# Shaping a helical minibinder against a Rieske domain protein

A phenylalanine, in a loop that also carries a glutamine, a leucine and two aspartates, is the most distinctive residue of this site. The target is a Rieske domain-containing protein from unclassified Chitinophagaceae, possibly just one domain of it. All structures and binding effects here were inferred by computation, and none was observed experimentally.

Target sequence: MNRRKFITTGCIACTGLGFLSTVIQSCAAVKYSTGVLNENGILIDVKDFETKNGVRNYVIVRHDDLQFPICVYKIDEINYSALLMRCTHQGAELQVAGDQLTCPAHGSEFDKWGKVTQSPAAENLRSFPVSIAGNQLFIDLRKKV

Starting binder, 70 residues: SMRREVERLFREHERTIRELTRTHGGDPAYQRAARHGNRTVRRLKRSGLSLEKIARETRKPIIVLKAEFQ

Folding the sequences together gives this model.
């Protein structure tokens, strides 16, 4: 059997409807938080990280005034990483892939602290300080981390 | 004229925002709209407009423009 035919058949089987169905359900499980924008930043509800069966590792913050969403990773009980989902290479929107952000345009990758880990991007993501006040997280758009 | 070009860029930006709101990050259309939006805001900045004037004309909060483009 020639390699081209075998590889193509194997790839289809590995990435068949089962994988696509799993990816679709994972995307449907993504939590979008609609933040409250004020003059200093965005407030979101800490409970947006809660699920029936546990705690989300991240949420995606959206607002009509944001051109790019903000991915907020929960690092631990008191530490969050808020990252503008704009690739530093040419400004494409990033996608979440587990604890990484990936750029579909040219393959740049960033870790959950926004550090560039794969070229062609050469600069870290814009990140924002996060503070906790009661049941809310405040994403400070005035400041850089 | 410079005024007509700026007005055209603002209308394109509004269309870009609607497309970004309608689509999602895995959609190629979203990625195209995001790149276009970045180019549009950069063009408005290069035309000599302050982020404050861009904010007024696009009705975007200045804090957002500073966060995204400064």

Each round made substitutions in the working design, the best binder so far, and was compared with it. Target residues are labelled as such, and all others belong to the binder.

## Helices 2 and 3 and the target's Phe68 loop

Round 1 tried Gln31Lys/Glu68His, in helices 2 and 3 respectively. The starting design had no reliable docked position, so neither original residue had known partners. The variant came out behind in the prediction. It was not confidently placed either, leaving no contacts to explain why.

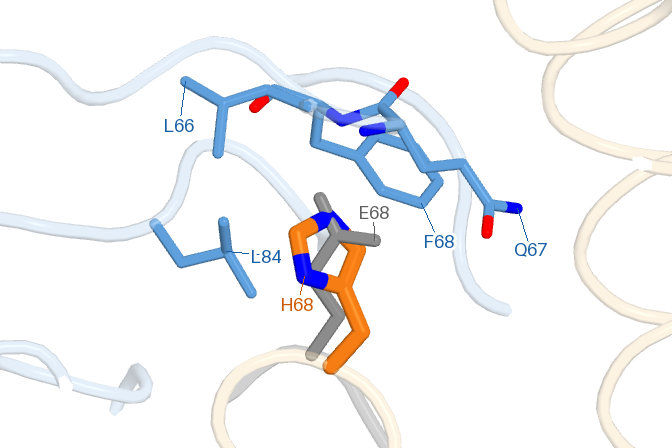
Glu68His near target Leu66, Gln67, Phe68 and Leu84, with the old side chain gray, the new one orange and target residues blue. These views use one predicted model apiece and draw its polar contacts as dashes; only those that persist from model to model count as bonds in the text.

Round 2 made His36Lys/Glu68Gln, again in the undocked starting design. Predicted binding was stronger, and this became the working design. Lys36, in helix 2, found no lasting partner, but Gln68 lay against target Leu66, Gln67, Phe68 and Leu84 and hydrogen-bonded to the backbone of target Gln67 and Phe68. A neutral amide can both donate and accept hydrogen bonds and is easier to bury than a carboxylate. That may explain the gain, although neither substitution was tested alone.

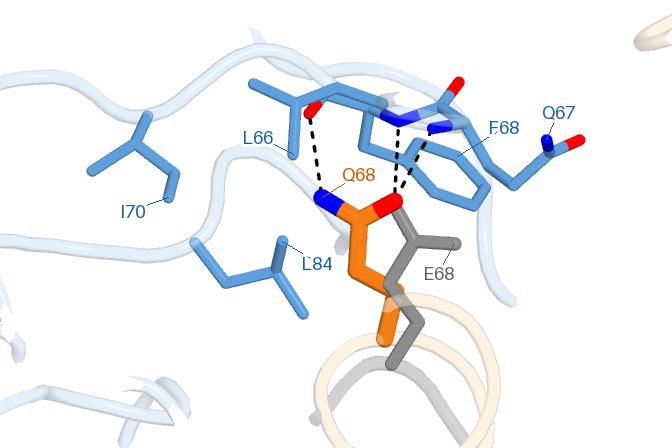
Glu68Gln with target Leu66, Gln67, Phe68, Ile70 and Leu84.

## Helix 3 beside target Leu141

Round 3 combined His24Asn/Ile63Leu. His24, in helix 1, had no consistent contact, while Ile63 rested on target Asn40 and Leu141. Predicted affinity decreased sharply, and the binder no longer docked convincingly. Leucine's different branching may have fitted this arrangement poorly, but the loss of His24 could equally have mattered.

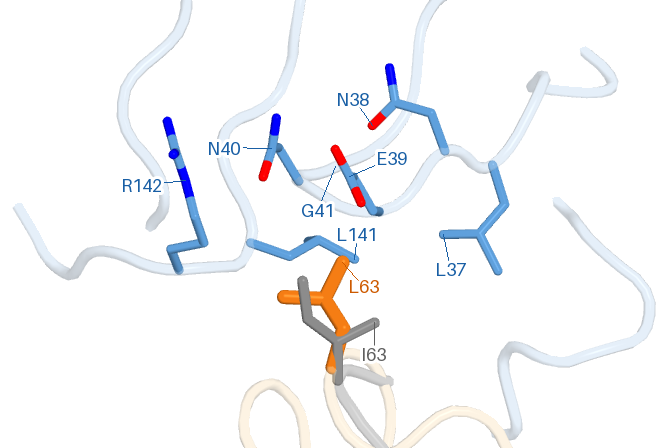
Ile63Leu among target residues including Asn40, Leu141 and Arg142.

Round 4 paired Ile63Val/Ala67Leu. One turn along from Ile63, Ala67 touched target Phe128 and Leu141, and its backbone hydrogen-bonded to target Arg126. The pair was predicted to be strongly deleterious, and no dependable complex emerged. An alanine this close to the target probably leaves little room for leucine, while valine may have reduced the packing at 63.

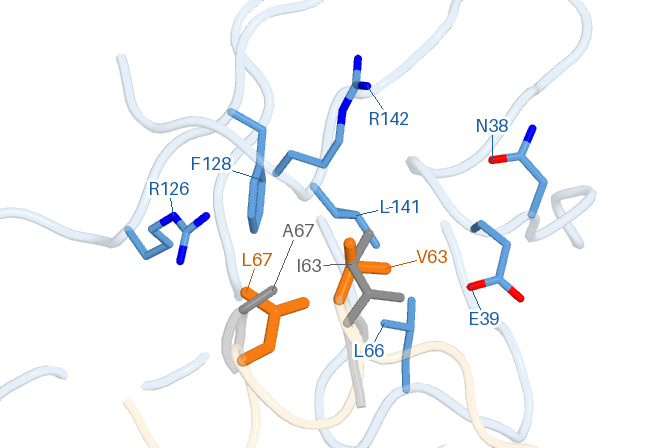
Ile63Val/Ala67Leu with target residues including Arg126, Phe128 and Leu141.

## Helix 2 along target Asp64 and Gln67

Round 5 introduced Ala34His/Asn38Leu. Ala34 sat against target Asp64. Asn38 hydrogen-bonded to that residue's backbone and to target Gln67, which it also leaned on. The variant came out far behind in the prediction, with its placement uncertain. Leucine's side chain cannot make those hydrogen bonds, and histidine may have crowded the loop.

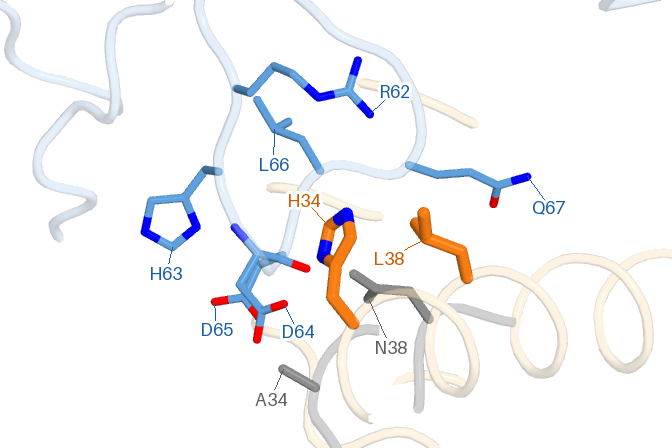
Ala34His/Asn38Leu beside target Asp64, Asp65, Leu66 and Gln67.

Round 6 tested Asn38His/Arg42Tyr, replacing the same asparagine and an arginine that hydrogen-bonded to the backbone of target Gln67. Predicted binding was weaker, and the docking was again unreliable. Both new side chains can form hydrogen bonds, but their rigid rings may not have reached the same partners.

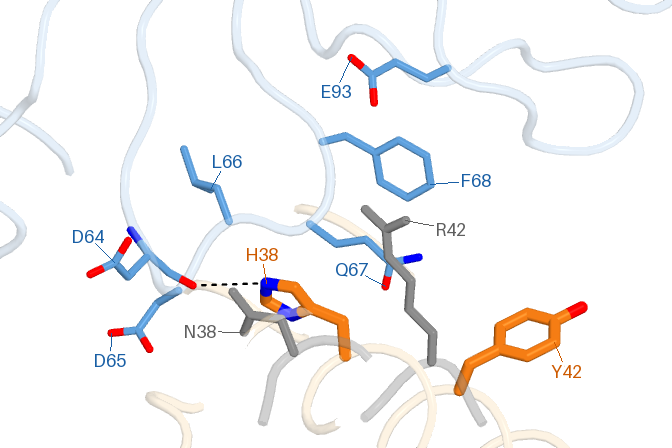
Asn38His/Arg42Tyr near target Asp64, Gln67, Phe68 and Glu93.

## The C-terminal end of helix 3

Round 7 brought Tyr30Lys/Ala67Thr. Tyr30, in helix 2, only grazed target Asp64, whereas Ala67 was tucked against target Phe128 and Leu141. Predicted affinity fell steeply, and no trustworthy arrangement remained. Threonine is larger, more polar and less helix-friendly than alanine, which makes it the likelier cause, though Lys30 cannot be excluded.

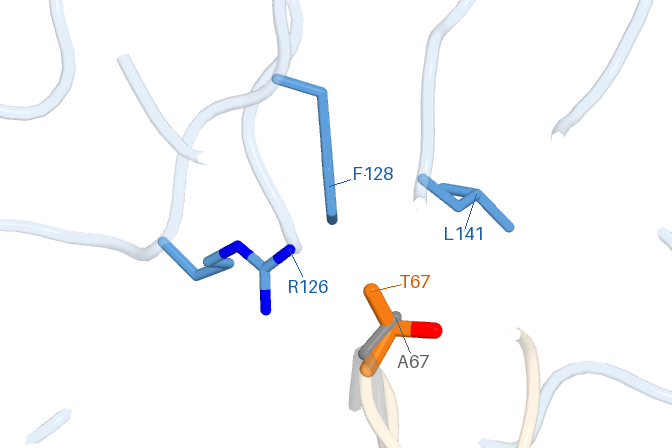
Ala67Thr facing target Arg126, Phe128 and Leu141.

Round 8 changed two neighbors with Ile63Met/Val64Ile. Ile63 contacted target Asn40 and Leu141, and Val64 contacted target Leu37 and Leu66. Predicted binding was much weaker, and the binder lost its defined position. Both replacements were hydrophobic, so shape may have been the problem, perhaps the extra bulk between the two target leucines.

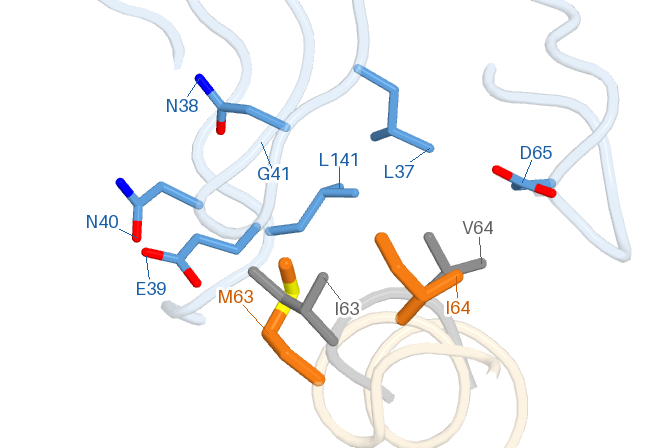
Ile63Met/Val64Ile with target residues including Leu37, Asn40, Asp65 and Leu141.

Round 9 applied Ile63Thr/Gln68Tyr, replacing the isoleucine beside target Leu141 and the glutamine bonded to the backbone of the target's Phe68 loop. The result was predicted to be deleterious. The binder docked differently, with Tyr68 on target His106 and Thr63 lacking a stable partner. Removing both a hydrophobic contact and the amide's hydrogen bonds plausibly undermined the earlier arrangement.

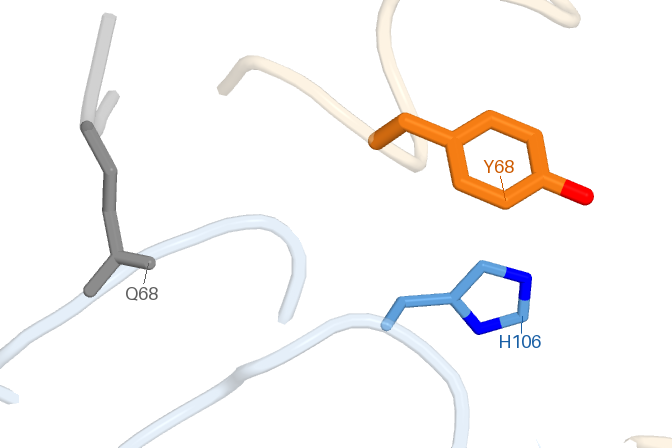
Gln68Tyr near target His106, with the old binder laid onto the new pose.

## Helix 1 and the middle of helix 3

Round 10 made Arg15Glu/Pro61Val. Arg15, in helix 1, had no regular contact with the target, while Pro61, within helix 3, touched target Leu37 and Asp65. Predicted affinity increased greatly, and both substitutions entered the working design.

Neither new residue held a steady contact, but the binder shifted on the target. Asp27, in a loop, gained a salt bridge to target Arg86, Ala29 met target Phe68, and Arg32 hydrogen-bonded to target Gln67. Ala34 left target Asp64, and Asn38 gave up its hydrogen bonds to target Asp64 and Gln67. Proline lacks a backbone NH and tends to bend helices, so replacing it may have let helix 3 seat better. Glu15 may also have helped, for example by reducing the binder's positive charge.

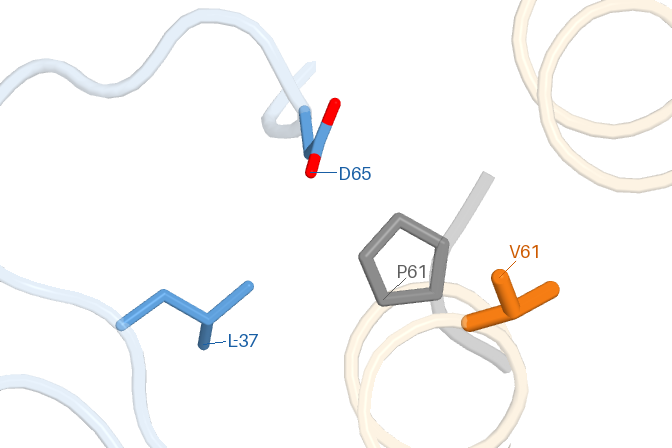
Pro61Val beside target Leu37 and Asp65.

## Contacts around target Glu39, Leu141 and Gln67

Round 11 tried Lys53Glu/Ile63Met. Lys53, in helix 3, had no lasting partner, and Ile63 now lay on target Asn40, Leu141 and Arg142. The pair was predicted to be neutral. Glu53 stayed unengaged, while Met63 kept the isoleucine's partners and also reached target Glu39 and Gly41. Other contacts were traded, including the loss of Ala67's touch on target Leu141, so the longer reach apparently brought no net benefit.

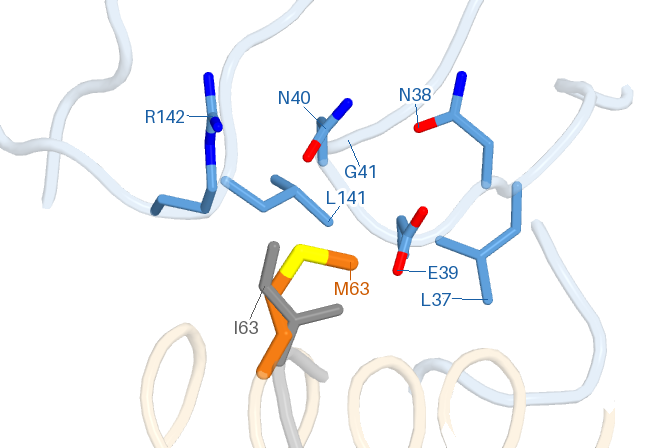
Ile63Met with target Glu39, Asn40, Gly41, Leu141 and Arg142.

Round 12 combined Ala33Asp/Ala67Lys. Ala33, in helix 2, rested on target Gln67, and Ala67 still sat against target Phe128 and Leu141. The variant came out far behind in the prediction and could not be placed with confidence. Both substitutions put charges where small nonpolar groups had fitted. Every replacement of Ala67 had now accompanied a large loss, suggesting tight space there, although each came with another change.

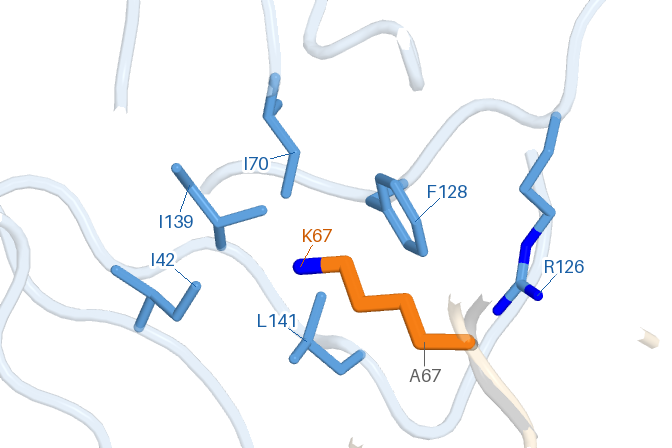
Ala67Lys near target Arg126, Phe128 and Leu141, with the variant laid onto the earlier design's pose.

Round 13 tested Arg32Glu/Arg56Ile. Arg32 hydrogen-bonded to target Gln67, and Arg56, in helix 3, lay against target Glu39. Predicted affinity was essentially unchanged. Ile56 kept that packing, and although Glu32 lost its partner, Gln68 gained a hydrogen bond to target Gln67. Neither arginine's charge appeared essential.

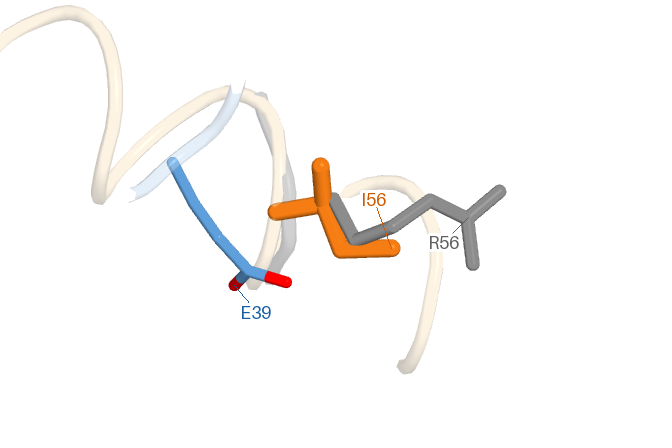
Arg56Ile next to target Glu39.

Round 14 paired Ile63Leu/Lys66Arg. Ile63 touched target Asn40, Leu141 and Arg142, while Lys66 only brushed target Arg126. The variant finished level in the prediction. Leu63 retained the same partners, and the backbone of Arg66 hydrogen-bonded to target Arg126. The contrast with round 3 suggests that either the shifted binder was more forgiving at 63 or His24Asn drove that earlier loss.

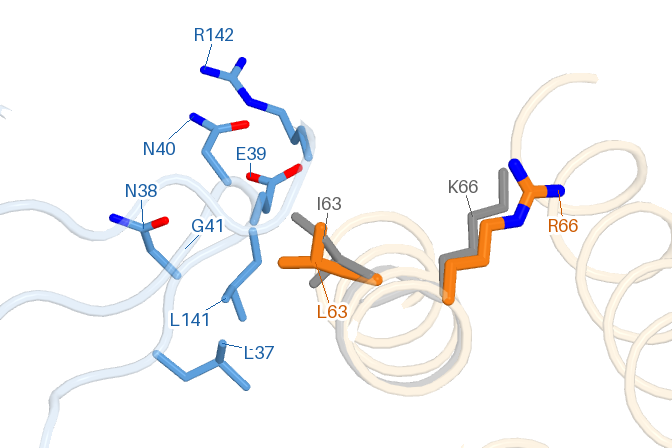
Ile63Leu among target residues including Asn40, Leu141 and Arg142.

Round 15 exchanged basic residues with Arg56Lys/Lys60Arg. Arg56 contacted target Glu39, and Lys60 lay across target Leu37 and Asn38. Predicted binding stayed about the same. Both positions kept those contacts, and Arg60 added packing on target Glu39 and a salt bridge to target Asp65. Surface salt bridges often yield little because water competes for both charges, which may have applied here.

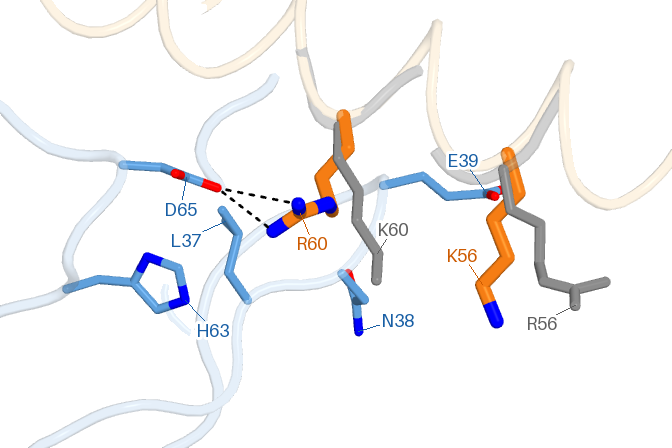
Arg56Lys/Lys60Arg with target Leu37, Asn38, Glu39 and Asp65.

Round 16 used Lys53Glu/Ile63Leu, changing the unengaged lysine and the isoleucine on target Asn40, Leu141 and Arg142. The predicted effect was neutral. Leu63 reproduced those contacts and Glu53 found none. With round 11, this suggested that leucine and methionine served about equally well here.

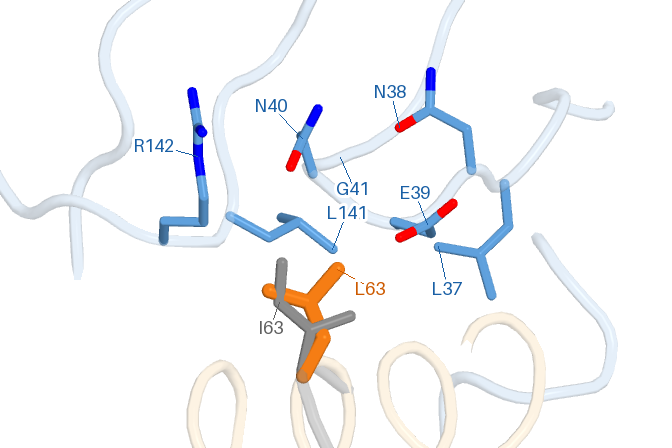
Ile63Leu with nearby target residues, including Asn40, Gly41, Leu141 and Arg142.

Round 17 introduced Arg32Leu/Arg56Asn, removing the arginines that met target Gln67 and Glu39, respectively. Predicted affinity barely moved. Leu32 had no steady partner, while Asn56 packed against target Glu39 and hydrogen-bonded to it. Arg59 lost its salt bridge to that glutamate, but His24 and Gln68 gained hydrogen bonds to target Arg86 and Gln67, respectively. These polar contacts seemed readily traded.

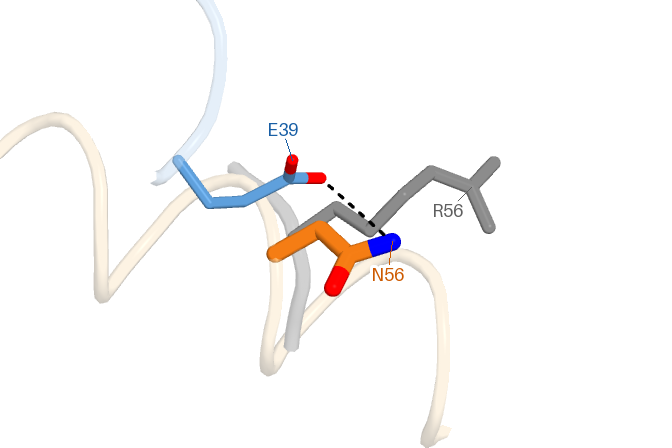
Arg56Asn beside target Glu39.

Round 18 made Ala29Arg/Arg59Lys. Ala29 touched target Phe68, and Arg59 lay against target Glu39 in a salt bridge. The variant came out neither ahead nor behind in the prediction. Arg29 packed on target Gln67 and Phe68, hydrogen-bonded to the former's backbone and formed a salt bridge with target Glu93. Lys59 kept its packing but not the salt bridge, and Phe69 left target Arg86, so gains and losses may have cancelled.

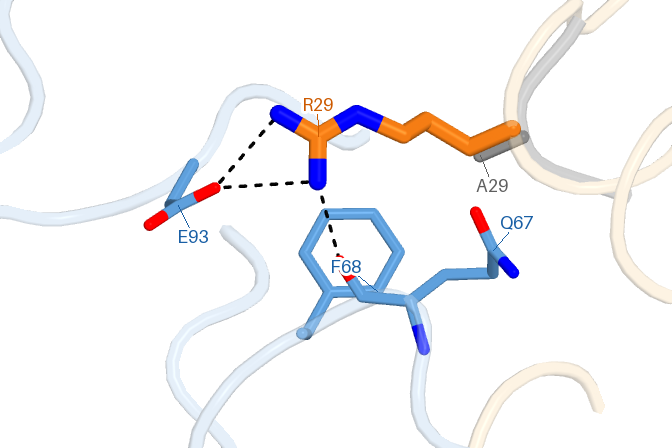
Ala29Arg with target Gln67, Phe68 and Glu93.

Round 19 tried Arg3Glu/Ile63Met. Arg3, in helix 1, had no persistent contact, and Ile63 occupied its patch beside target Leu141. Predicted binding was again little changed. Glu3 made no steady contact, and Met63 extended to target Glu39 and Gly41 while Ala67 slipped off target Leu141, much the same exchange as in round 11.

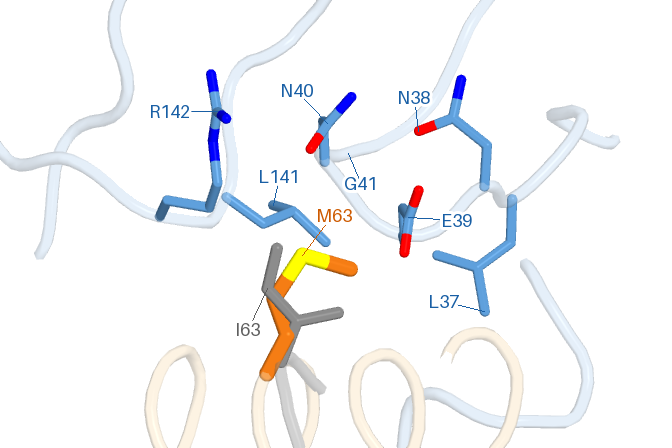
Ile63Met among target residues including Glu39, Gly41, Leu141 and Arg142.

## The whole interface

The best design was that of round 10, carrying Arg15Glu/His36Lys/Pro61Val/Glu68Gln. It came out far ahead of the start in the prediction, with a confidently modelled interface.

Final binder: SMRREVERLFREHEETIRELTRTHGGDPAYQRAARKGNRTVRRLKRSGLSLEKIARETRKVIIVLKAQFQ

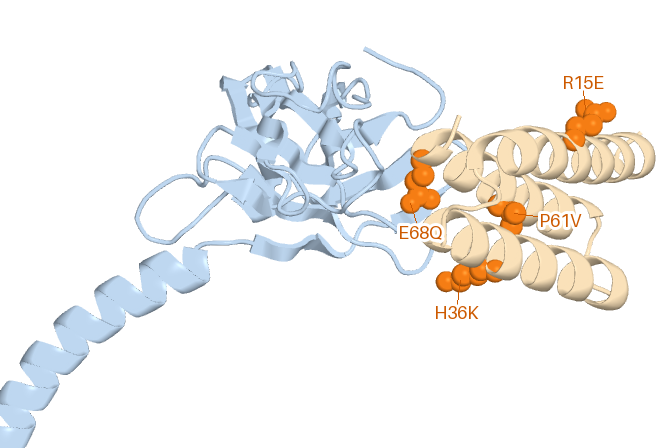
The whole final complex, with the target pale blue, the binder pale orange and side chains that differ from the start as orange spheres.

Because substitutions came in pairs, preferences at single positions remain inferences. The predictions favor a binder whose helix 3 carries the core of the interface, without a proline at 61. They favor a sizeable hydrophobe at 63 against target Asn40, Leu141 and Arg142, where isoleucine, leucine and methionine were comparable in the final arrangement. Valine at 64 fits against target Leu37 and Leu66, and alanine at 67 against target Phe128 and Leu141. Glutamine at 68 supplies an amide for the backbone of target Gln67 and Phe68, with Phe69 packing on target Phe68 and Arg86.

Around that core, the model places Asp27 against target Arg86, Ala33 against target Gln67, and Lys36 between the backbone of target Asp64 and the charge of target Asp65. Positions 29, 32, 56, 59 and 60 accepted the alternatives tried, but new salt bridges there brought no net predicted gain. The predictions argue against anything larger than alanine at 67 and, more tentatively, against extra bulk at 64, threonine at 63, aspartate at 33, or an acid or aromatic ring at 68.